# Design review: a minibinder against a Burkholderiales BON domain-containing protein

Target sequence: MRLALIALLLAGSPGADDDLPLNRFNDPFEAVSADIADCPEPRGPRITAAEARVQAHHRAERGTTCWLKGECSEPNAFRYDAGIAAALRGKLLGAAALHPSSLWFTVQGRVVYLEGCVERAEQASELETLARGLPNVQQALAIVRVGRGGALPYRRLK

Starting binder sequence: QSEFEAELLAGVLISHLKERAKTMSPEEIKKLKEKIRKHPKELFEEFGDDAMFEAFLKKLDEIPN

Predicted starting complex, target first:
């Protein structure tokens, strides 16, 4: 029976699983609207194993900086992200500025990323301001296509 | 490569703590250093970056108490 758990540890054609873009750090990632057709899903926080190894030192530095500066009570800033995501979802779903849009958010170490498509440029700034007003949010950035058509400013899931 | 980057980022973390320490008493600094040294895994465990935090722990002595 313990062998079934070891099979997960031994699951490891490392090349095949390593190439999959997965949410390897379990960052909150949610869709909040789907009004605009031809707005592909962002890759969001999903990364390959190689990308995760590159990011590890920077992520550890980001995670501890707030506490080391005396600005956070939690020694790991990523511990705030679940609470931020819950508050953000509620705030965005109630916001008139959300529509029309097709948007996803990611929360990483108290930073909010809004990705997708909006109809008007002022939607992006309004939603950033709304997110920045939530408790524990350090920064919010909208990475969105404005209008219909054109290049996407964010990485696609594919 | 990775070890070089770990050393640089440990230096960034120490610079933040040096700045914070300017507004702390020597006793507060001593207690904070003791807390970090005694339980580093409880403070930093989920990051899994032993090289960076080992370098950081070595640099704690740069902060006078």
């Amino acid at each position: 029976m313990r062998l079934a758990l070891i099979a997960l540890l031994l699951a490891g054609s490392p090349g095949a699983d390593d190439d999959l873009p997965l949410n390897r750090f379990n960052d909150p990632f949610e869709a909040v609207s789907a009004d605009i057709a031809d707005c592909p899903e962002p890759r969001g926080p999903r990364i390959t194993a190689a990308e995760a190894r590159v990011q590890a030192h920077h992520r550890a530095e980001r995670g501890t900086t707030c506490w080391l500066k005396g600005e956070c009570s939690e020694p790991n800033a990523f511990r705030y992200d679940a609470g931020i995501a819950a508050a953000l979802r509620g705030k965005l779903l109630g916001a008139a500025a959300l529509h029309p849009s097709s948007l996803w958010f990611t929360v990483q170490g108290r930073v909010v990323y809004l990705e997708g498509c909006v109809e008007r440029a002022e939607q992006a700034s309004e939603l950033e301001t709304l997110a920045r007003g939530l408790p524990n949010v350090q920064q919010a950035l909208a990475i969105v296509r404005v209008g219909r058509g054109g290049a996407l400013p964010y990485r696609r899931l594919k | 490569q990775s070890e070089f980057e770990a050393e640089l980022l440990a230096g960034v973390l120490i610079s933040h703590l040096k700045e914070r320490a300017k507004t702390m008493s020597p006793e507060e600094i001593k207690k904070l250093k003791e807390k970090i040294r005694k339980h580093p895994k409880e403070l930093f465990e989920e990051f899994g970056d032993d090289a960076m935090f080992e370098a950081f722990l070595k640099k704690l002595d740069e902060i006078p108490n």

All structures and binding effects described here were predicted by computation, and none was measured.

## Mutant 1: H16I

His16, in the binder's first helix, lay against target Thr65 and Lys69. With isoleucine there, the mutant was predicted to bind worse, and the starting sequence remained the working design. The mutant could not be placed reliably on the target. A branched hydrocarbon may have suited these polar neighbours less well than histidine's flat, polar ring.

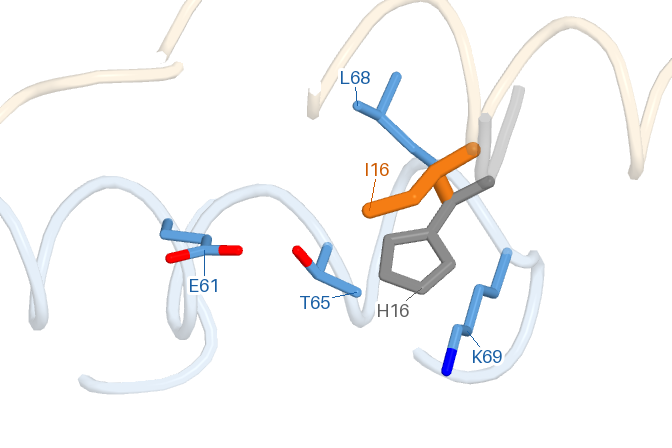
H16I beside target Glu61, Thr65, Leu68 and Lys69, with the old side chain gray, the new one orange and target residues blue. Dashes in these pictures mark polar contacts in a single prediction; the text counts only contacts that most of the models share.

## Mutant 2: A51E

Ala51, in the binder's fourth helix, had no consistent contact with the target. Changing it to glutamate gave a predicted gain, and the mutation was kept. The longer side chain reached target His57, and its negative charge may also have complemented this arginine- and histidine-rich stretch of the target.

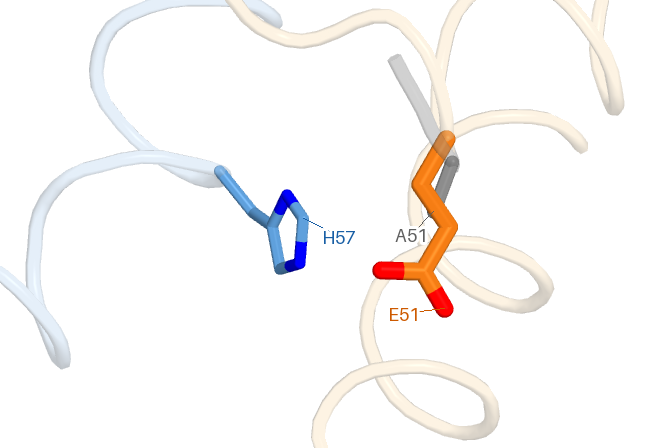
A51E beside target His57.

## Mutant 3: L43F+D49S

Binder Leu43, in the third helix, rested on target Trp67 and Pro75. Binder Asp49, in the following loop, hydrogen-bonded to target His57 and touched target Ala60. The double mutant scored far below the working design and was dropped. It had no dependable binding geometry, so crowding by phenylalanine could not be distinguished from the loss of aspartate's reach and charge.

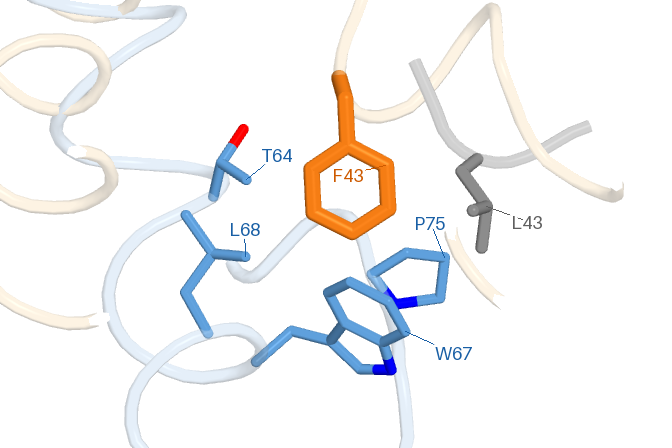
L43F laid onto the earlier pose, with target Thr64, Trp67, Leu68 and Pro75.

## Mutant 4: L9D+L43G

Both mutations removed binder leucines: Leu9, in the first helix, covered target His57, His58 and Glu61, while Leu43 met target Trp67 and Pro75. The predicted loss was large, and neither was kept. No convincing complex emerged. Aspartate could have been repelled by target Glu61, while glycine offers no side chain and tends to weaken helices.

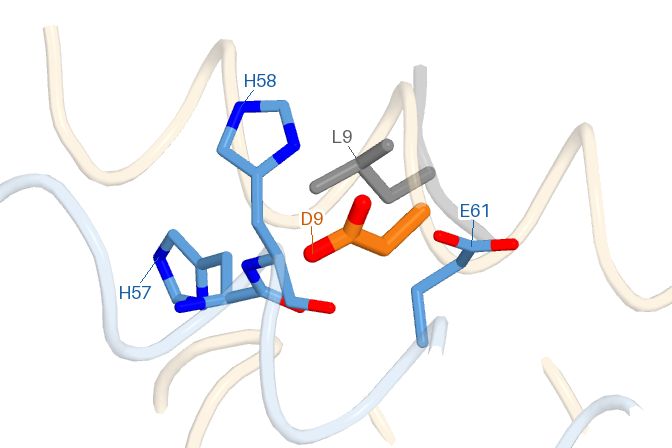
L9D laid onto the earlier pose, with target His57, His58 and Glu61.

## Mutant 5: L43V

Here binder Leu43, against target Trp67 and Pro75, was changed alone. Valine was predicted to destabilize the complex, so leucine stayed. Val43 still touched target Trp67 but no longer reached Pro75, and binder Glu46 gained packing against target Arg79. Valine's shorter reach or poorer fit to a helix probably outweighed that addition.

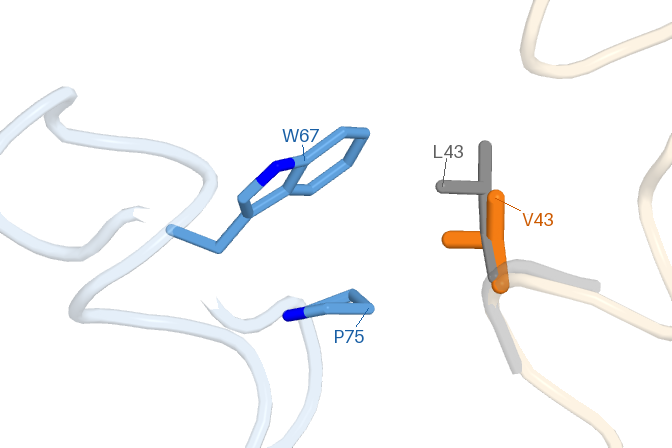
L43V beside target Trp67 and Pro75.

## Mutant 6: E46D+D49S

Glu46, in the binder's third helix, formed a hydrogen bond with target Asn76 and a salt bridge with target Arg79, while binder Asp49 bonded to target His57. Shortening both gave a mutant predicted to bind far worse, and it was set aside. Its placement was uncertain. Aspartate preserved the charge at position 46 but perhaps not the reach, although D49S could equally have been responsible.

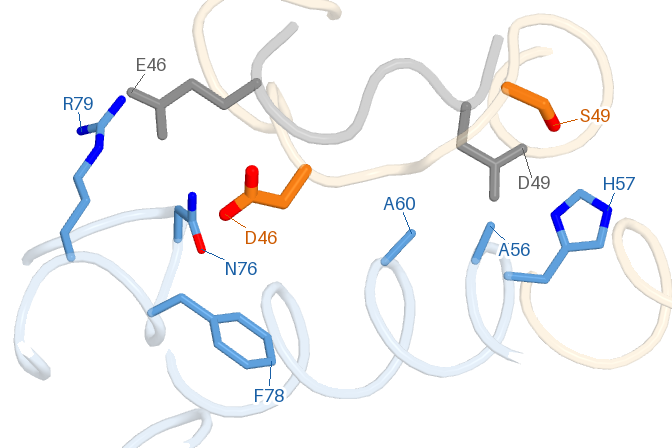
E46D+D49S laid onto the earlier pose, with target residues including His57, Ala60, Asn76 and Arg79.

## Mutant 7: A6G+E46S

Binder Ala6, in the first helix, touched target His57, and binder Glu46 engaged target Asn76 and Arg79. Trimming them to glycine and serine brought a large predicted loss, leaving the working design unchanged. The new contacts could not be read with confidence. Serine cannot form a salt bridge and glycine may have loosened the helix, but their effects were not separated.

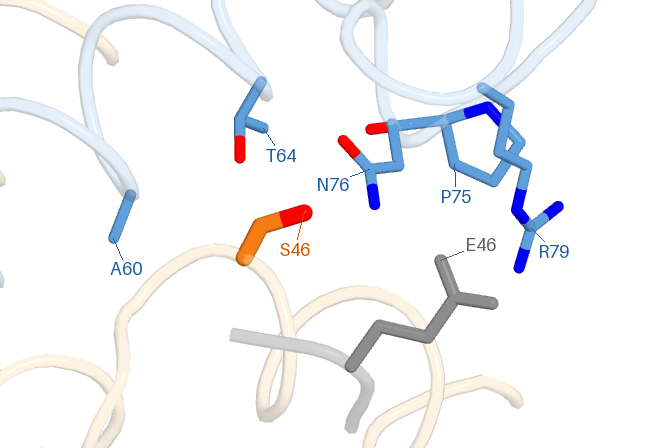
E46S laid onto the earlier pose, near target Pro75, Asn76 and Arg79.

## Mutant 8: E51R

This mutation reversed the charge of binder Glu51, which lay against target His57. The mutant scored far below the working design, and glutamate was retained. Arginine yielded no trustworthy complex. The order of preference, glutamate over alanine over arginine, suggested that this basic part of the target favored a negative charge nearby.

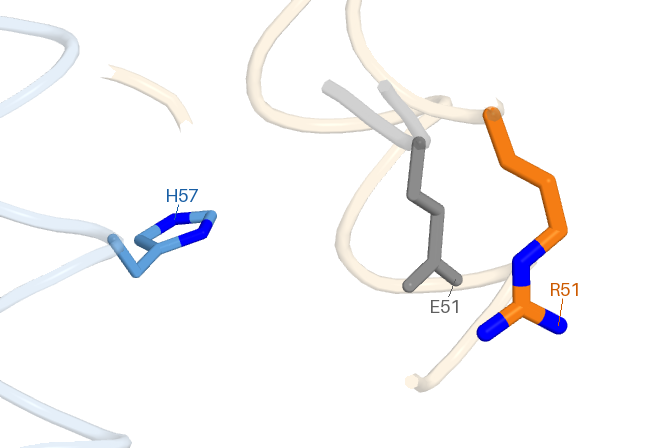
E51R beside target His57.

## Mutant 9: S2L+L17Y

In the binder's first helix, Ser2 hydrogen-bonded to target His57 through both backbone and side chain, and Leu17 touched target Leu68. Predicted binding was essentially unchanged, and the pair was not adopted. Leu2 kept the backbone bond, and Tyr17 still met target Leu68.

Binder Ile36 gained contact with target Leu68, as did binder His39 with target Trp67 and Pro75, while binder Arg20 and Leu43 lost interactions with Trp67. These changes may have cancelled out.

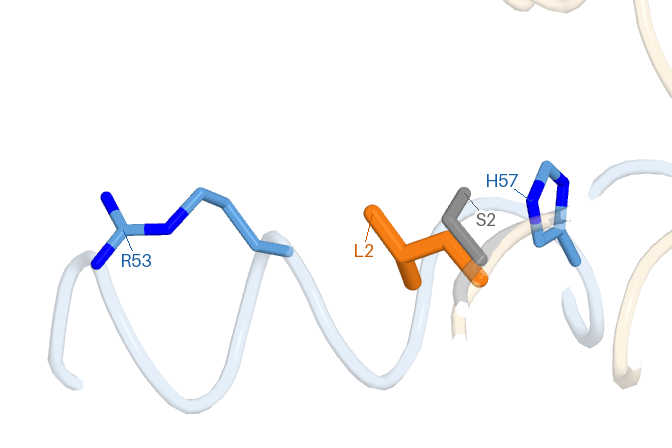
S2L beside target Arg53 and His57.

## Mutant 10: V12N

Val12, in the binder's first helix, presented a nonpolar surface to target Glu61. Asparagine was predicted to stabilize the complex and entered the working design. Asn12 touched the same residue, so the contacts alone did not explain the gain. An amide was plausibly a better neighbour for the charged carboxylate.

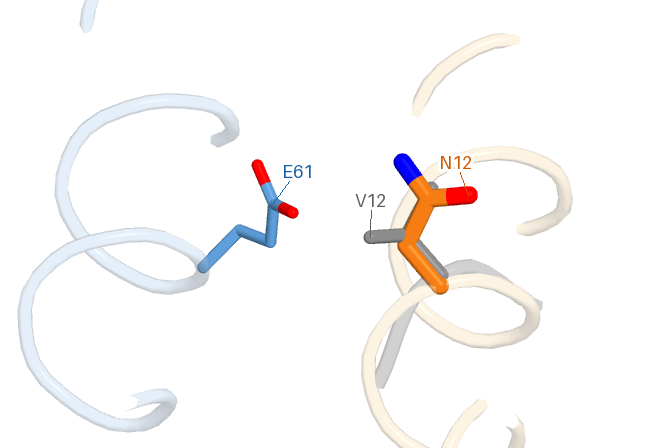
V12N beside target Glu61.

## Mutant 11: L9V+F47L

Binder Leu9 lay across target His57, His58 and Glu61. Binder Phe47, in the third helix, sat among target Arg59, Ala60, Gly63, Asn76 and Phe78. With both made smaller, the mutant was predicted to bind better and became the working design.

Val9 kept its partners, while Leu47 exchanged target Arg59 for Thr64. Binder Glu5 lost a hydrogen bond to target His58, and binder Asn12 and Met52 stopped packing against target Glu61. Leucine may have fitted more easily around target Gly63, but this pair alone could not assign the credit.

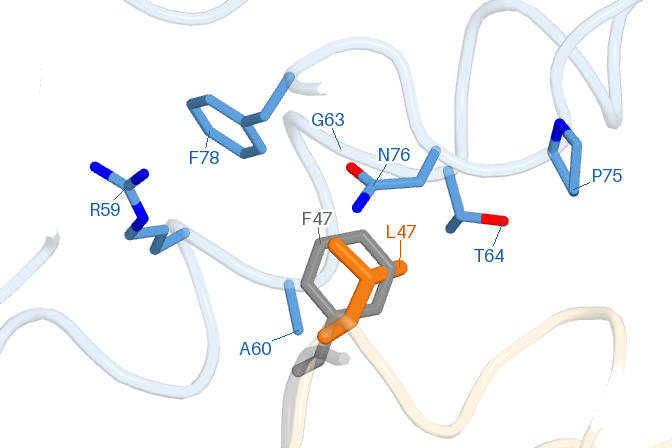
F47L among target Arg59, Ala60, Gly63, Thr64, Asn76 and Phe78.

## Mutant 12: H16I+L32W

Binder His16 touched target Thr65 and Lys69, and Leu32, in the binder's second helix, touched target Trp67. Together the mutations were predicted to destabilize the complex greatly, and both were discarded. Ile16 kept its neighbours, but Trp32 left target Trp67 and only grazed Leu68.

Binder Arg20 moved its hydrogen bond from the backbone of target Trp67 to that of Lys69 and lost target Gly70, while binder Leu47 lost target Thr64. The bulky indole may have shifted the interface, though H16I had already been unfavorable alone.

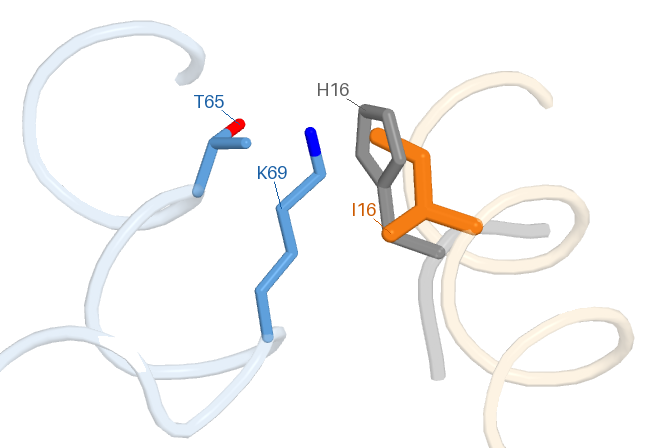
H16I beside target Thr65 and Lys69.

## Mutant 13: L47F

This mutation restored phenylalanine where binder Leu47 met target Ala60, Gly63, Thr64, Asn76 and Phe78. A large predicted loss followed, and leucine stayed. The ring kept those partners and added target Arg59, but binder Ser2 lost its side-chain bond to target His57, and binder Leu13 and Asp49 lost target Thr64 and Ala60, respectively. The reversal isolated leucine's advantage in this background and suggested that the larger ring disturbed the fit elsewhere.

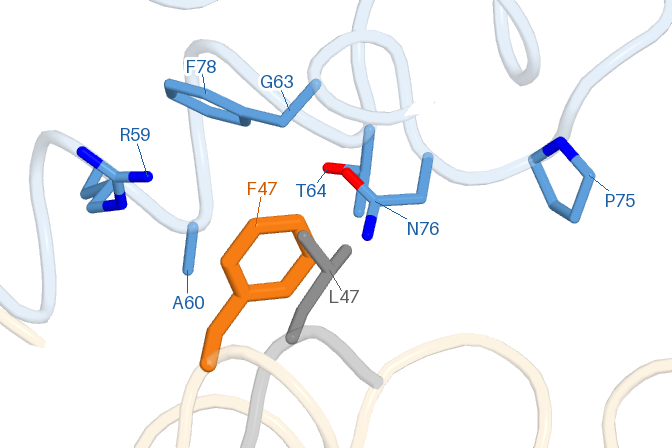
L47F among target Arg59, Ala60, Gly63, Thr64, Asn76 and Phe78.

## Mutant 14: L43V

Binder Leu43 still lay on target Trp67 and Pro75 when valine was tried in the updated working design. The mutant was predicted to bind far worse and was rejected. Val43 lost both partners and merely brushed target Thr64, from which binder Leu13 and Leu47 withdrew. Binder Asp49 gained a bond to the backbone of target His57. The intervening mutations had apparently made valine harder to accommodate.

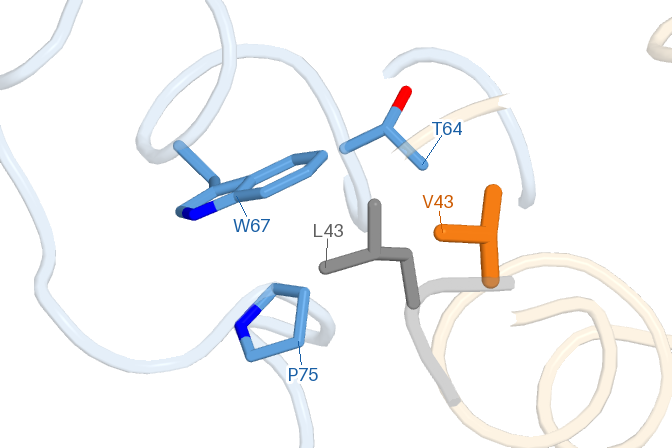
L43V beside target Thr64, Trp67 and Pro75.

## Mutant 15: L32W+L43V

Binder Leu32 and Leu43 both touched target Trp67, with Leu43 also reaching target Pro75. Enlarging one and shrinking the other scored far below the working design, so both leucines remained. No reliable arrangement was found. The added bulk evidently did not make up for the shorter valine.

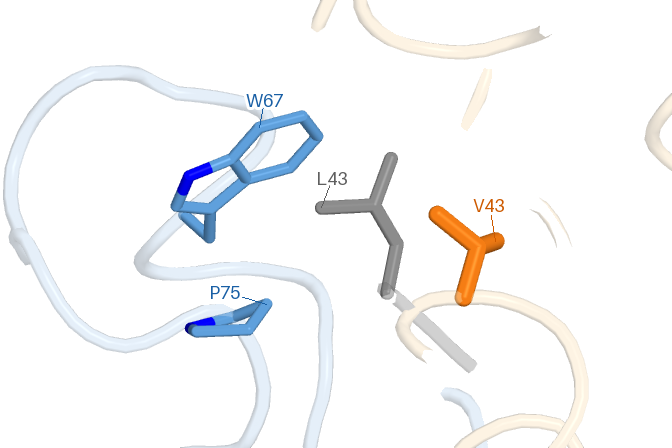
L43V laid onto the earlier pose, with target Trp67 and Pro75.

## Mutant 16: L17V+T23S

In the binder's first helix, Leu17 touched target Leu68, whereas Thr23 had no lasting target contact. The pair produced a predicted gain and was carried forward. Val17 still met target Leu68, and Ser23 remained uninvolved.

Binder His39 took over target Trp67 and Pro75 from binder Leu43, binder Ile36 reached target Leu68, and binder Glu51 left target His57. The helices may have settled differently, but similar shifts had brought no gain with S2L+L17Y, and neither mutation was tested alone.

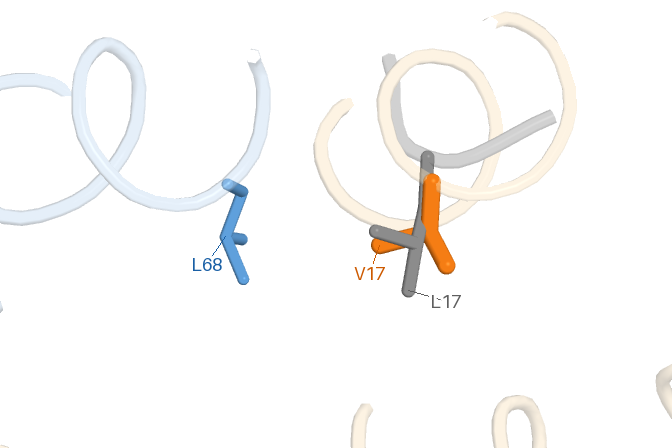
L17V beside target Leu68.

## Mutant 17: G11D+L47F

Gly11, in the binder's first helix, made no regular target contact, while binder Leu47 met target Ala60, Gly63, Asn76 and Phe78. The mutations were predicted to destabilize the complex severely and were not kept. Asp11 found no partner, and Phe47 now lay against target Phe25, Arg59 and Ala60. Binder Ser2, Ala6 and Val9 each lost an interaction with target His57. This echoed L47F alone, although G11D may have contributed.

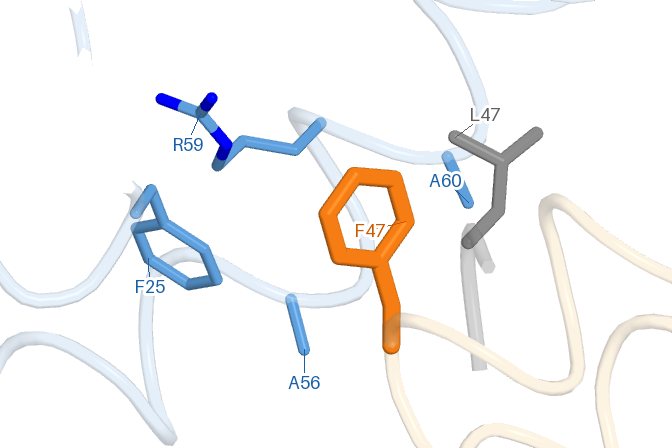
L47F with the old binder laid onto the new pose, near target Phe25, Ala56, Arg59 and Ala60.

## Mutant 18: L43V+D49E

By now binder Leu43 only skimmed target Thr64, while binder Asp49 still bonded to target His57 and touched target Ala60. The mutant was predicted to bind much worse, and the working design stood. Val43 met target Asn76, and Glu49 added target Ala56 and a bond to the His57 backbone.

However, binder Ser2 lost its hydrogen bonds to that histidine, and binder Ala6 lost contact with it. The longer glutamate may have displaced the start of the first helix, but L43V had been costly without it.

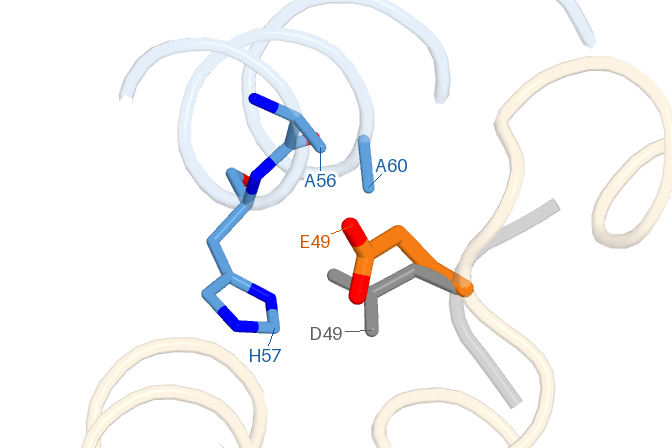
D49E beside target Ala56, His57 and Ala60.

## The resulting design

The best design overall was mutant 16, which carried L9V+V12N+L17V+T23S+F47L+A51E. It was predicted to bind far better than the starting binder, with a confidently modelled interface.

Final binder sequence: QSEFEAELVAGNLISHVKERAKSMSPEEIKKLKEKIRKHPKELFEELGDDEMFEAFLKKLDEIPN

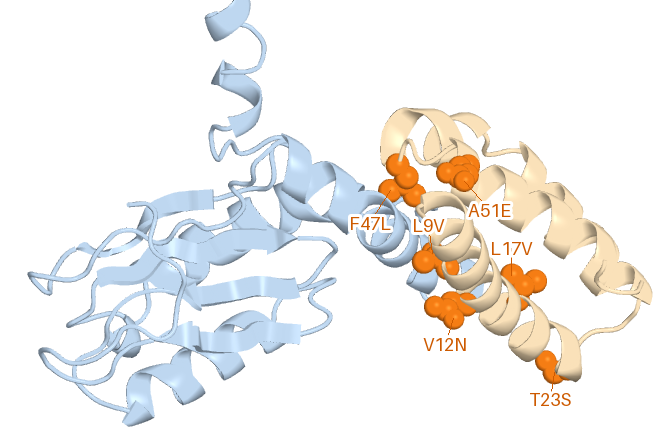
The whole final complex, with the target pale blue, the binder pale orange and side chains that differ from the start as orange spheres.

## What the predictions favored

The predictions favored moderately sized nonpolar side chains along the target helix from Ala60 to Leu68. The clearest case was binder Leu47, against target Ala60, Gly63, Asn76 and Phe78. Binder Val9 and Val17 also packed in the interface, as did the unmutated Leu13, Ile36, Met52, Phe53 and Phe56, while binder His39 covered target Trp67 and Pro75. Leucine remained the preferred residue at binder position 43, despite little direct contact in the final model.

Around this packing, the favored binder residues were polar: Asn12 ultimately hydrogen-bonded to target Glu61, His16 lay on target Thr65 and Lys69, and Arg20 bonded to the backbone of target Leu68. An acid was preferred at binder position 51. Binder Glu46 held target Asn76 and Arg79, and binder Asp49 joined Ser2 in bonding to target His57. Both acids looked worth preserving, although they were changed only in double mutants.

The binder mutations most clearly disfavored were H16I, L43V, L47F and E51R, each a predicted loss on its own. Paired mutations also cautioned against tryptophan at position 32, an acid at position 9 facing target Glu61, and new glycines in the contacting helices.